The chemical problem at this site is how to cover greasy side chains that lie right beside charged ones. The target is a restriction endonuclease from the DPANN group, possibly just one domain of it, and the surface in question mixes leucines and aromatic rings with lysines and an aspartate. Every structure and every effect on binding here is a prediction, presumably a reasonable guess, and none has been measured.

Target sequence: MMTPEKIRGNQFEIWLEEFLKLQGYKNVLRDVEYHKDKNTFRQADISYNYIVSKNHLKLMIVEAKYSSNGYISYKLRAGEKEKSGQVIRRIDNLVDEVWERQNFIGADQSILVTNKKFENKVRTEAFKKGVKVLEGDDLQLLFKKFGYLGTIDESISKIDLRKHNLYKNVIYLDK

Starting binder: MKRKRRLTDDDYKFLELLLELDGIEPEDEDIKEKLLRAISGFPDIKDSLDVDMFVRRIRRKYR

Predicted complex (target, then binder):
Amino acid sequence: MMTPEKIRGNQFEIWLEEFLKLQGYKNVLRDVEYHKDKNTFRQADISYNYIVSKNHLKLMIVEAKYSSNGYISYKLRAGEKEKSGQVIRRIDNLVDEVWERQNFIGADQSILVTNKKFENKVRTEAFKKGVKVLEGDDLQLLFKKFGYLGTIDESISKIDLRKHNLYKNVIYLDK
Amino acid sequence: MKRKRRLTDDDYKFLELLLELDGIEPEDEDIKEKLLRAISGFPDIKDSLDVDMFVRRIRRKYR
């Protein structure tokens, strides 16, 4: 029952998860919910640990945005702003959304990733907050340098969702 | 034996992206300067083959 766009978004997330695992990062999780209680949570598309120094792991959360045709907008679509019950303040843009998730989760850093390009305002606002940004050309360069052939979009399109676990990961904070 | 080639802009960008994935925080706007400072501890990094050795050294910490 998924739309084509949702299918490609899921393919992109799985592609990123597999890529990060192949690079050797620790505790790579996809579709992970961080709960303060049953009804109070935030989701990261992917999370992983990176090593700062011996015996010191930190947490990165990843927000992945797939586009088939162009730029990822800074402003969030109206449907994404209208949550059931208006649970949170009026977050109206991608950067504030991921920053709020980072703070809620207690992640050490966050990164916005797309297979195409972000609108320029995403990059400038992310830089102000220390939110990292990777675009399609960045991913394509990484892909090529690690010896993969072809384009990232071709590789993403070949992911067979039926062969992958789509269960959510759930982690409880402050326990 | 094979002659080492000079690092290209793509090589520098690749190294920058690896450091970003490894959580290197931007302390200023010149990531290239930070990368070069990190490389200065590896005085032999002058071409793509040296880049591969540097990448393997960084990744060893995850094994």
């Amino acid at each position: 029952m998924m739309t084509p766009e949702k299918i490609r978004g899921n393919q992109f997330e799985i592609w990123l998860e597999e890529f990060l695992k192949l690079q050797g990062y620790k505790n790579v999780l996809r579709d992970v919910e961080y709960h303060k209680d049953k009804n109070t949570f935030r989701q990261a598309d992917i999370s992983y640990n990176y090593i700062v120094s011996k015996n010191h792991l930190k947490l990165m959360i990843v927000e992945a945005k797939y586009s088939s045709n162009g730029y990822i907008s800074y402003k969030l679509r109206a449907g994404e702003k209208e949550k059931s019950g208006q649970v949170i303040r009026r977050i109206d843009n991608l950067v504030d959304e991921v920053w709020e998730r980072q703070n809620f989760i207690g992640a050490d850093q966050s990164i916005l990733v797309t297979n195409k390009k972000f609108e320029n305002k995403v990059r400038t606002e992310a830089f102000k907050k220390g939110v990292k940004v990777l675009e399609g050309d960045d991913l394509q360069l990484l892909f090529k340098k690690f010896g993969y052939l072809g384009t990232i979009d071709e590789s993403i399109s070949k992911i067979d969702l039926r062969k992958h676990n789509l269960y959510k990961n759930v982690i409880y904070l402050d326990k | 034996m094979k002659r080492k080639r000079r690092l290209t802009d793509d090589d520098y960008k690749f190294l920058e992206l690896l450091l970003e994935l490894d959580g290197i925080e931007p302390e200023d706007e010149d990531i290239k300067e930070k990368l070069l400072r990190a490389i200065s501890g590896f005085p032999d990094i002058k071409d793509s083959l040296d880049v591969d050795m540097f990448v393997r050294r960084i990744r060893r910490k995850y094994r």

The 63-residue minibinder lays its first helix across target Leu141 and Leu142, with salt bridges to target Asp138 and Lys145, and the end of that helix reaches target Tyr25. All substitutions are in the binder, and each variant is built on and compared with the best design so far.

## Variant 1: L21K and D22V

Binder Leu21 rests against target Tyr25 and Leu134 and hydrogen-bonds through its backbone to target Tyr48, while binder Asp22 hydrogen-bonds to that same Tyr25. The modelled interaction gets much weaker, and no reliable pose emerges. Burying a lysine and losing a hydrogen bond could each be costly.

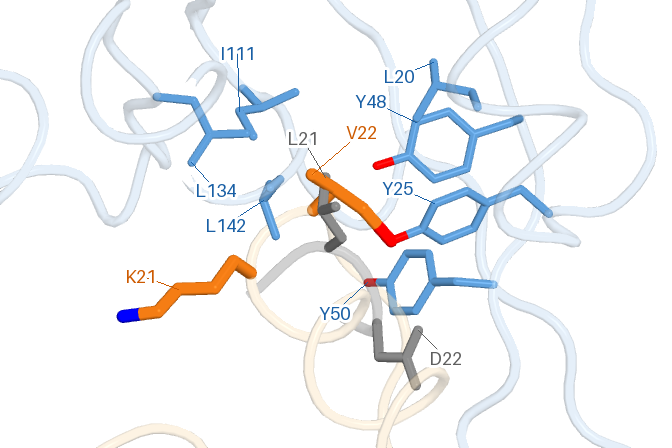
L21K and D22V near target Tyr25, Tyr48 and Leu134, with old side chains gray, new ones orange and target residues blue. Dashes in these pictures mark polar contacts in a single prediction; the discussion ignores those that don't recur across predictions.

## Variant 2: R6K and K13R

Binder Arg6 has no lasting target contact, whereas Lys13 pairs with target Asp138 and lies against target Leu141. The modelled interaction is essentially unchanged, so the starting design stays. Arg13 keeps both contacts, as suits another long cation, and binder Arg59 adds a hydrogen bond to target Gln23.

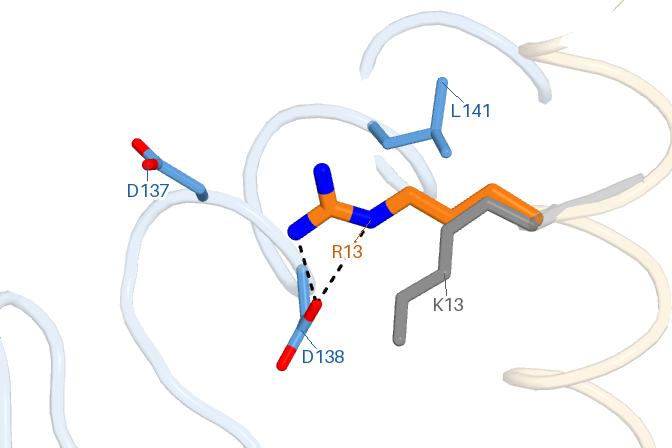
K13R beside target Asp138 and Leu141.

## Variant 3: D22Y and K61R

Binder Asp22 supplies a hydrogen bond to target Tyr25, and binder Lys61 makes no persistent contact. This pair leaves the modelled interaction far weaker, without a trustworthy pose. The bulky tyrosine is the more natural suspect, though neither substitution is tested alone.

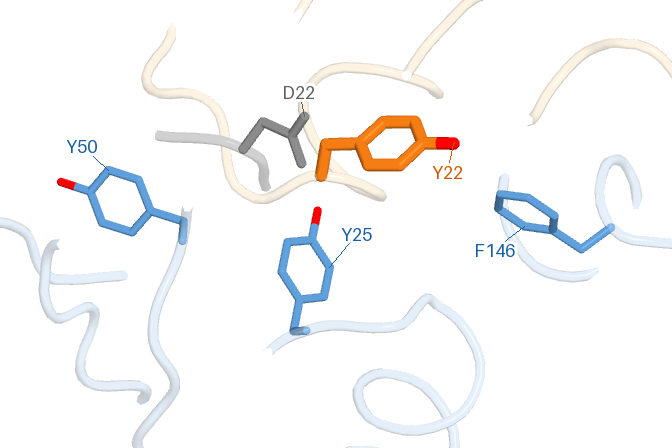
D22Y, overlaid on the earlier pose, near target Tyr25 and Tyr50.

## Variant 4: R5K and F14K

Binder Arg5 sits near the like charge of target Lys145, and binder Phe14 covers target Leu142, Lys145 and Phe146. A large weakening of the modelled interaction follows, and the binder cannot be placed with confidence. Plausibly Lys14 strips cover from a hydrophobic patch while bringing another positive charge toward Lys145.

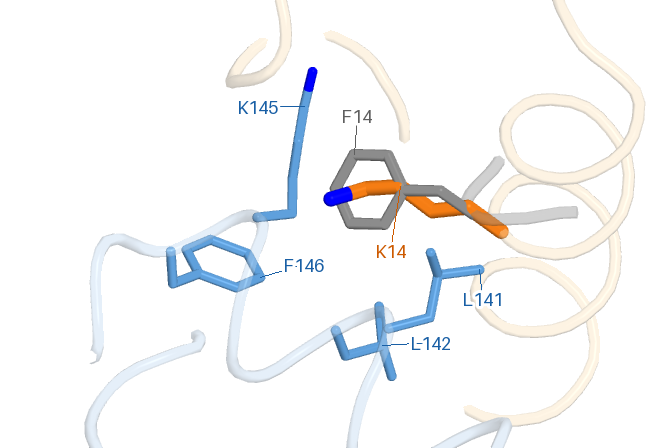
F14K among target Leu141, Leu142, Lys145 and Phe146.

## Variant 5: L17Y

Binder Leu17, in the first helix, nestles against target Asp138, Leu141 and Leu142. With this single substitution the modelled interaction becomes much weaker. There is no dependable pose to inspect, but a rigid ring tipped with a hydroxyl probably overfills the space.

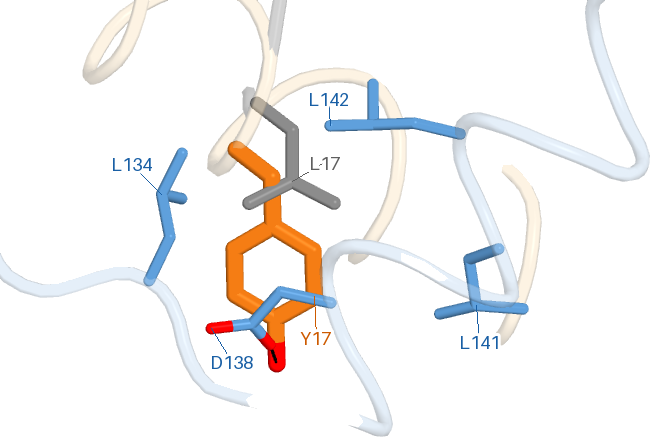
L17Y with target Leu134, Asp138, Leu141 and Leu142.

## Variant 6: E27S

Binder Glu27 lies in the loop after the first helix and has no regular partner on the target. The modelled interaction gets much stronger, making this the best design so far, and Ser27 is carried forward. Serine has no regular partner either, so its contacts do not explain the gain. An effect on loop shape or local charge is conceivable.

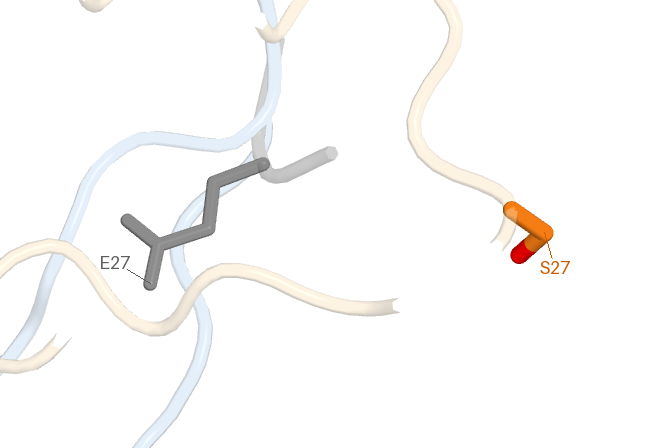
E27S, with the old binder overlaid on the new pose and no target residue near enough to draw.

## Variant 7: F14D and D22Y

Binder Phe14 now spans target Leu141, Leu142, Lys145 and Phe146, and binder Asp22 both touches and hydrogen-bonds to target Tyr25. Changing the two weakens the modelled interaction greatly and yields no credible pose. A carboxylate is a poor cover for leucines, but Tyr22 may do damage too.

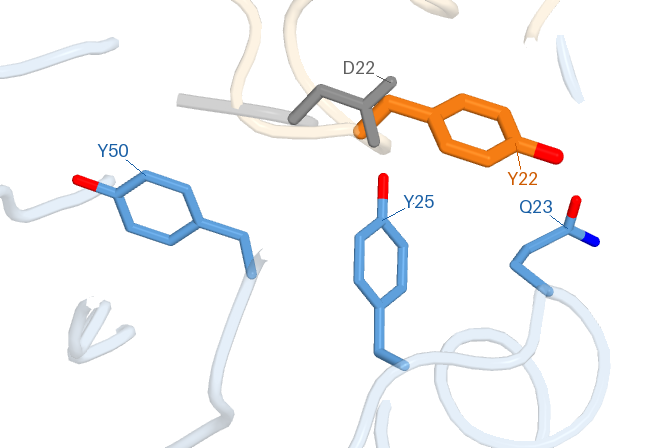
D22Y, overlaid on the earlier pose, near target Gln23, Tyr25 and Tyr50.

## Variant 8: D10I and L21F

Binder Asp10 leans on target Leu141, while binder Leu21 fits among target Tyr25, Leu134 and Leu142. The modelled interaction comes out far weaker. Ile10 only grazes the target. Phe21 reaches further, to target Phe19, Leu20 and Ile111, but binder Phe14 loses target Phe146. Despite new contacts elsewhere, the larger ring may be levering the helix out of position.

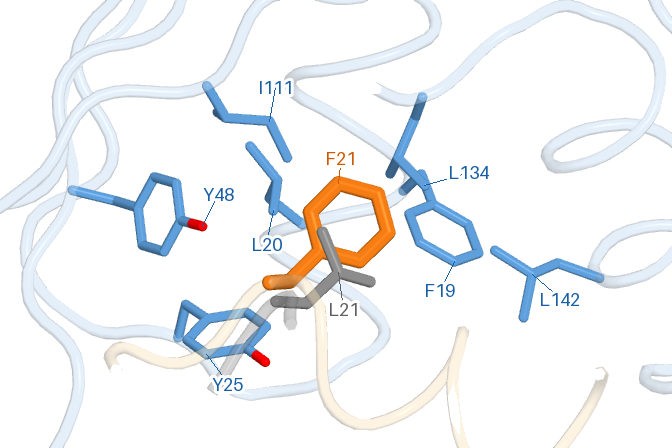
L21F among target Phe19, Leu20, Tyr25, Ile111 and Leu134.

## Variant 9: F14Y and E25T

Binder Phe14 sits on the patch that includes target Phe146, and binder Glu25, in the loop, hydrogen-bonds to target Gln109. Here the modelled interaction is plainly weaker. Tyr14 keeps its other neighbours, but both it and binder Phe42 lose Phe146, and Thr25 scarcely reaches Gln109. Either the added hydroxyl or the shortened loop side chain could be responsible.

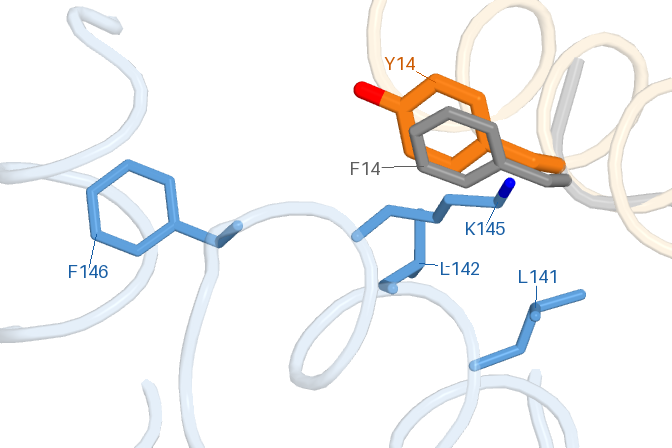
F14Y against target Leu141, Leu142, Lys145 and Phe146.

## Variant 10: L21F

This time binder Leu21, which contacts target Tyr25, Tyr48, Leu134 and Leu142, is changed alone. The result is a much weaker modelled interaction. Phe21 holds no consistent contact, and the backbone of binder Gly23 loses its hydrogen bond to target Gln109. The ring is thus harmful by itself, presumably because it does not fit where leucine does.

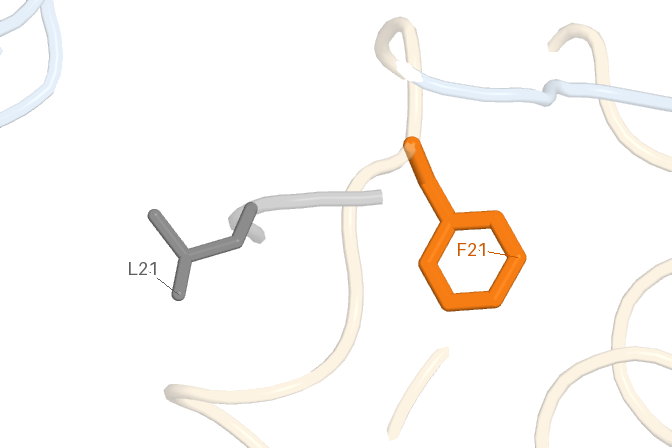
L21F, with the old binder overlaid on the new pose and no target residue close enough to show.

## Variant 11: D22P and K61M

Binder Asp22 engages target Tyr25, and binder Lys61, in the fourth helix, just brushes target Phe127. The modelled interaction weakens sharply. Neither new residue keeps a contact, although binder Glu20 gains a salt bridge to target Lys132. Proline cannot replace the side-chain hydrogen bond and may distort the end of the helix.

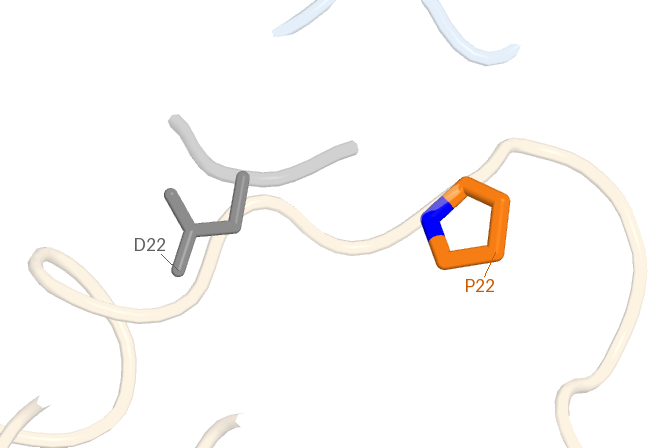
D22P, with the old binder overlaid on the new pose and no target residue in drawing range.

## Variant 12: L17M

Binder Leu17 occupies the space between target Asp138, Leu141 and Leu142. Methionine makes the modelled interaction weaker. It retains all three neighbours and adds target Leu134, so lost contacts are not the explanation. Ordering a more flexible chain may carry a cost.

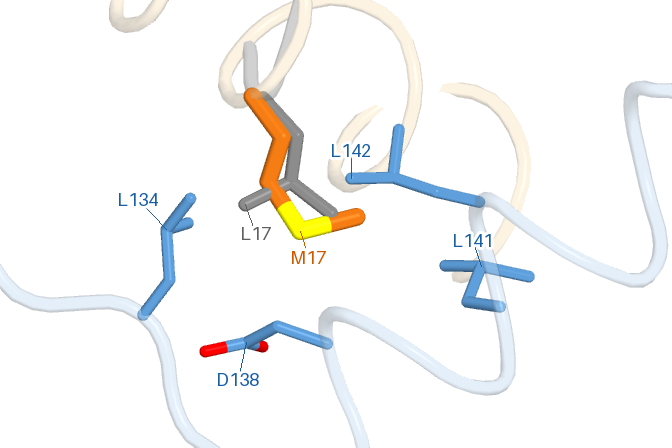
L17M beside target Leu134, Asp138, Leu141 and Leu142.

## Variant 13: K13R

Binder Lys13 forms a salt bridge with target Asp138 and runs along target Leu141. No appreciable change in the modelled interaction results, and lysine stays. Arg13 preserves both contacts but approaches the like charge of target Arg123, while binder Leu17 picks up target Leu134. The two cations seem about equally suitable.

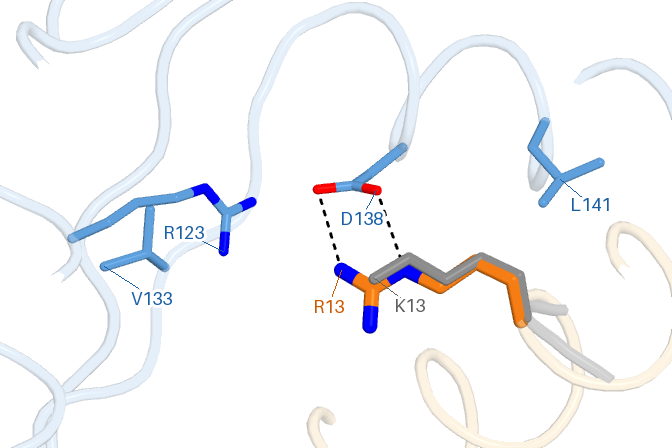
K13R near target Arg123, Asp138 and Leu141.

## Variant 14: E20P and L21V

Binder Glu20 lies against target Lys132, and binder Leu21 fills the hollow by target Tyr25 and Leu134. The modelled interaction is far weaker for this pair. The binder shifts, leaving Pro20 on target Tyr50 and Val21 hardly meeting target Gln109, while binder Asp22 lets go of Tyr25. Proline probably disrupts the helix, and valine may be too short.

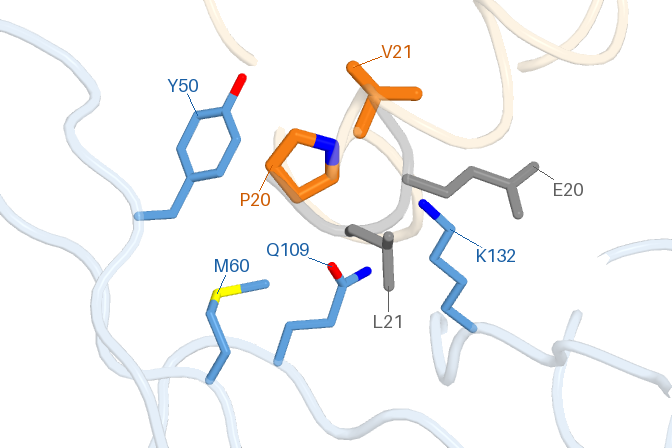
E20P and L21V, with the old binder overlaid on the new pose, near target Tyr50, Gln109 and Lys132.

## Variant 15: L21A and D22R

Binder Leu21 and Asp22 both press on target Tyr25, the aspartate adding a hydrogen bond. Replacing them makes the modelled interaction much weaker. Ala21 makes backbone hydrogen bonds to target Tyr25 and Tyr48 but gives up the hydrophobic packing, and Arg22 touches Tyr25 without bonding to it. Backbone bonds apparently cannot make up for these losses.

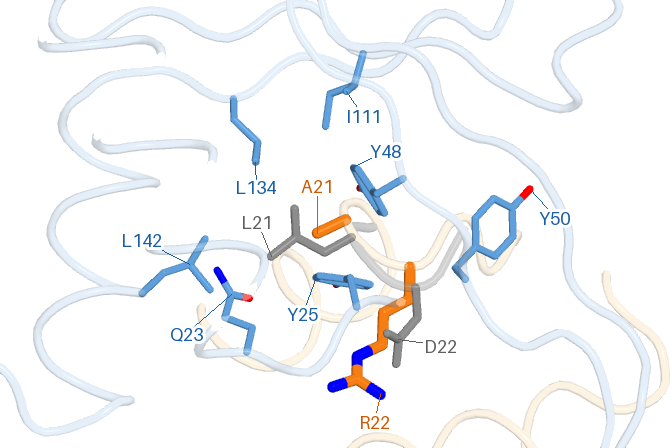
L21A and D22R around target Tyr25, Tyr48, Leu134 and Leu142.

## Variant 16: K13R and E20I

Binder Lys13 contacts target Asp138 and Leu141, and binder Glu20 rests on target Lys132 without a stable salt bridge. The modelled interaction gets stronger, and both substitutions enter the best design so far. Arg13 keeps the old contacts, while Ile20 touches both Lys132 and target Leu134. The binder also gains a backbone hydrogen bond from Ile24 to target Gln109 and packing of Tyr62 on Lys132.

Since K13R alone is neutral, E20I probably deserves the credit. A lysine offers a hydrocarbon stem as well as a charge, and isoleucine can cover that stem together with the neighbouring leucine.

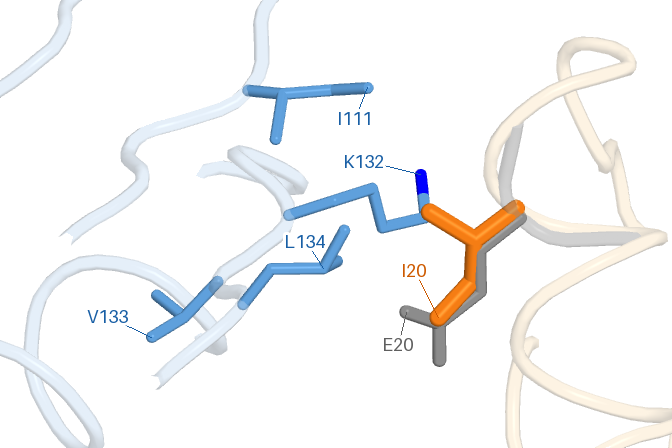
E20I beside target Ile111, Lys132 and Leu134.

## Variant 17: L36R

Binder Leu36 belongs to the second helix and makes no sustained target contact. The modelled interaction stays about level, and the substitution is not kept. Arg36 finds no partner either, which fits a position outside the interface.

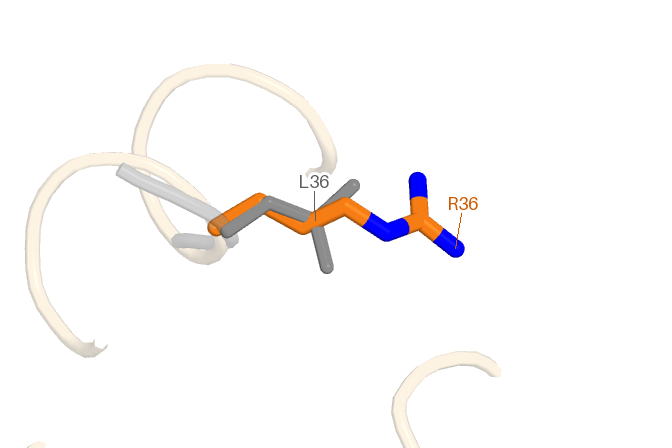
L36R, with no target residue near enough to draw.

## Variant 18: L17M

In the present background, binder Leu17 touches target Leu134, Asp138 and Leu142. The modelled interaction holds roughly steady, so leucine remains. Met17 adds target Leu141, and binder Glu25 reaches target Tyr50 and Val52, but binder Gly23 loses its bond to target Gln109. The earlier cost of methionine seems to depend on context, though it helps in neither setting.

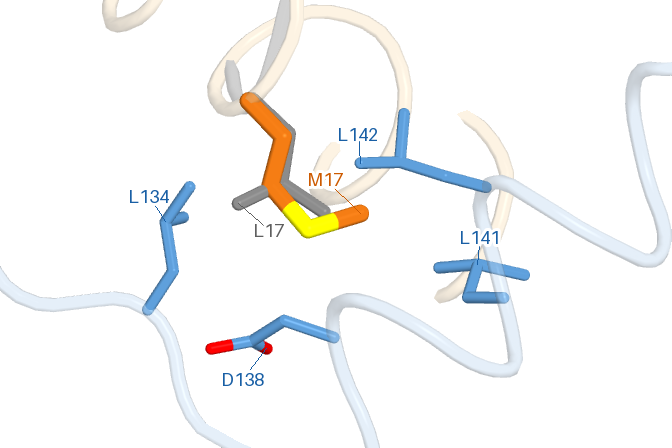
L17M among target Leu134, Asp138, Leu141 and Leu142.

## Variant 19: D22N and I58V

Binder Asp22 touches and hydrogen-bonds to target Tyr25, while binder Ile58 has no steady partner on the target. Together the substitutions strengthen the modelled interaction, and both are kept. Asn22 preserves the contacts with Tyr25, and Val58 remains clear of the target. Binder Leu17 and Leu21 regain target Leu141 and Leu142, respectively, though Leu17 loses target Leu134, and binder Glu25 trades target Lys58 for Lys132. A neutral amide may suit this spot better than a carboxylate, but the two substitutions cannot be separated.

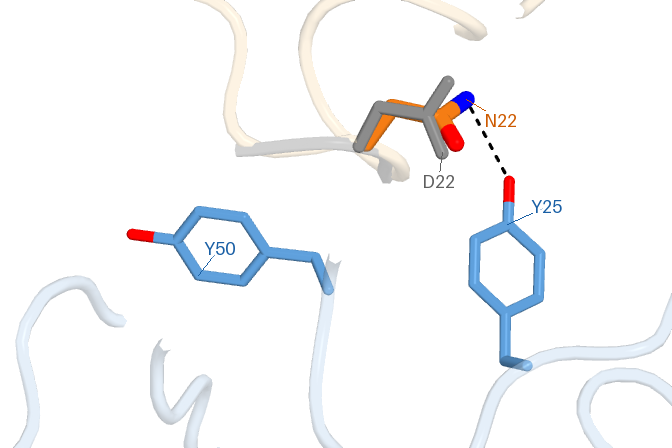
D22N beside target Tyr25 and Tyr50.

## What this target wants

The best design overall carries K13R, E20I, D22N, E27S and I58V. Its modelled interaction is much stronger than that of the start, and its interface is predicted with confidence.

Final binder: MKRKRRLTDDDYRFLELLLILNGIEPSDEDIKEKLLRAISGFPDIKDSLDVDMFVRRVRRKYR

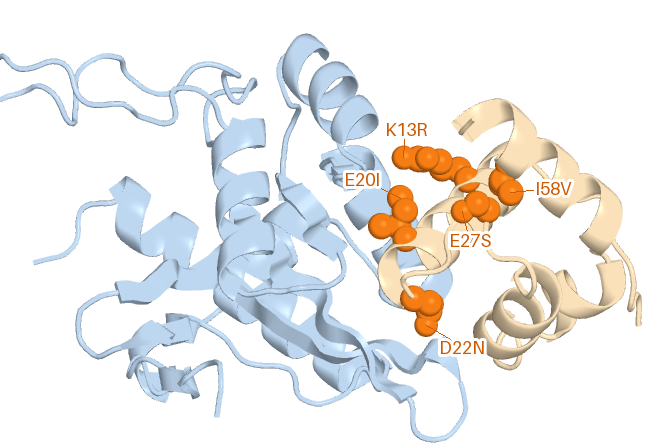
The final complex, with the target pale blue, the binder pale orange and the side chains that differ from the start as orange spheres.

The predictions favor a closely fitted hydrophobic stripe along the binder's first helix. That means phenylalanine at 14 over target Leu141, Leu142 and Phe146, leucines at 17 and 21, and isoleucine at 20 against target Ile111, Lys132 and Leu134. At the edges, they favor lysine or arginine at binder position 13 for target Asp138, and a compact hydrogen-bonding residue at 22, asparagine or aspartate, for target Tyr25. In the following loop, binder Gly23 and Glu25 hold target Gln109, and serine is preferred to glutamate at 27 for reasons the contacts leave open.

The clearest things to avoid are tyrosine at 17 and phenylalanine at 21. Variants with a charge or hydroxyl at 14, a smaller or charged residue at 21, loss of the hydrogen bond at 22, or proline near the helix end also have weaker predicted binding, though each of those comes paired with another substitution. On this surface, the predictions reward the fit of a side chain more than the number of neighbours it reaches.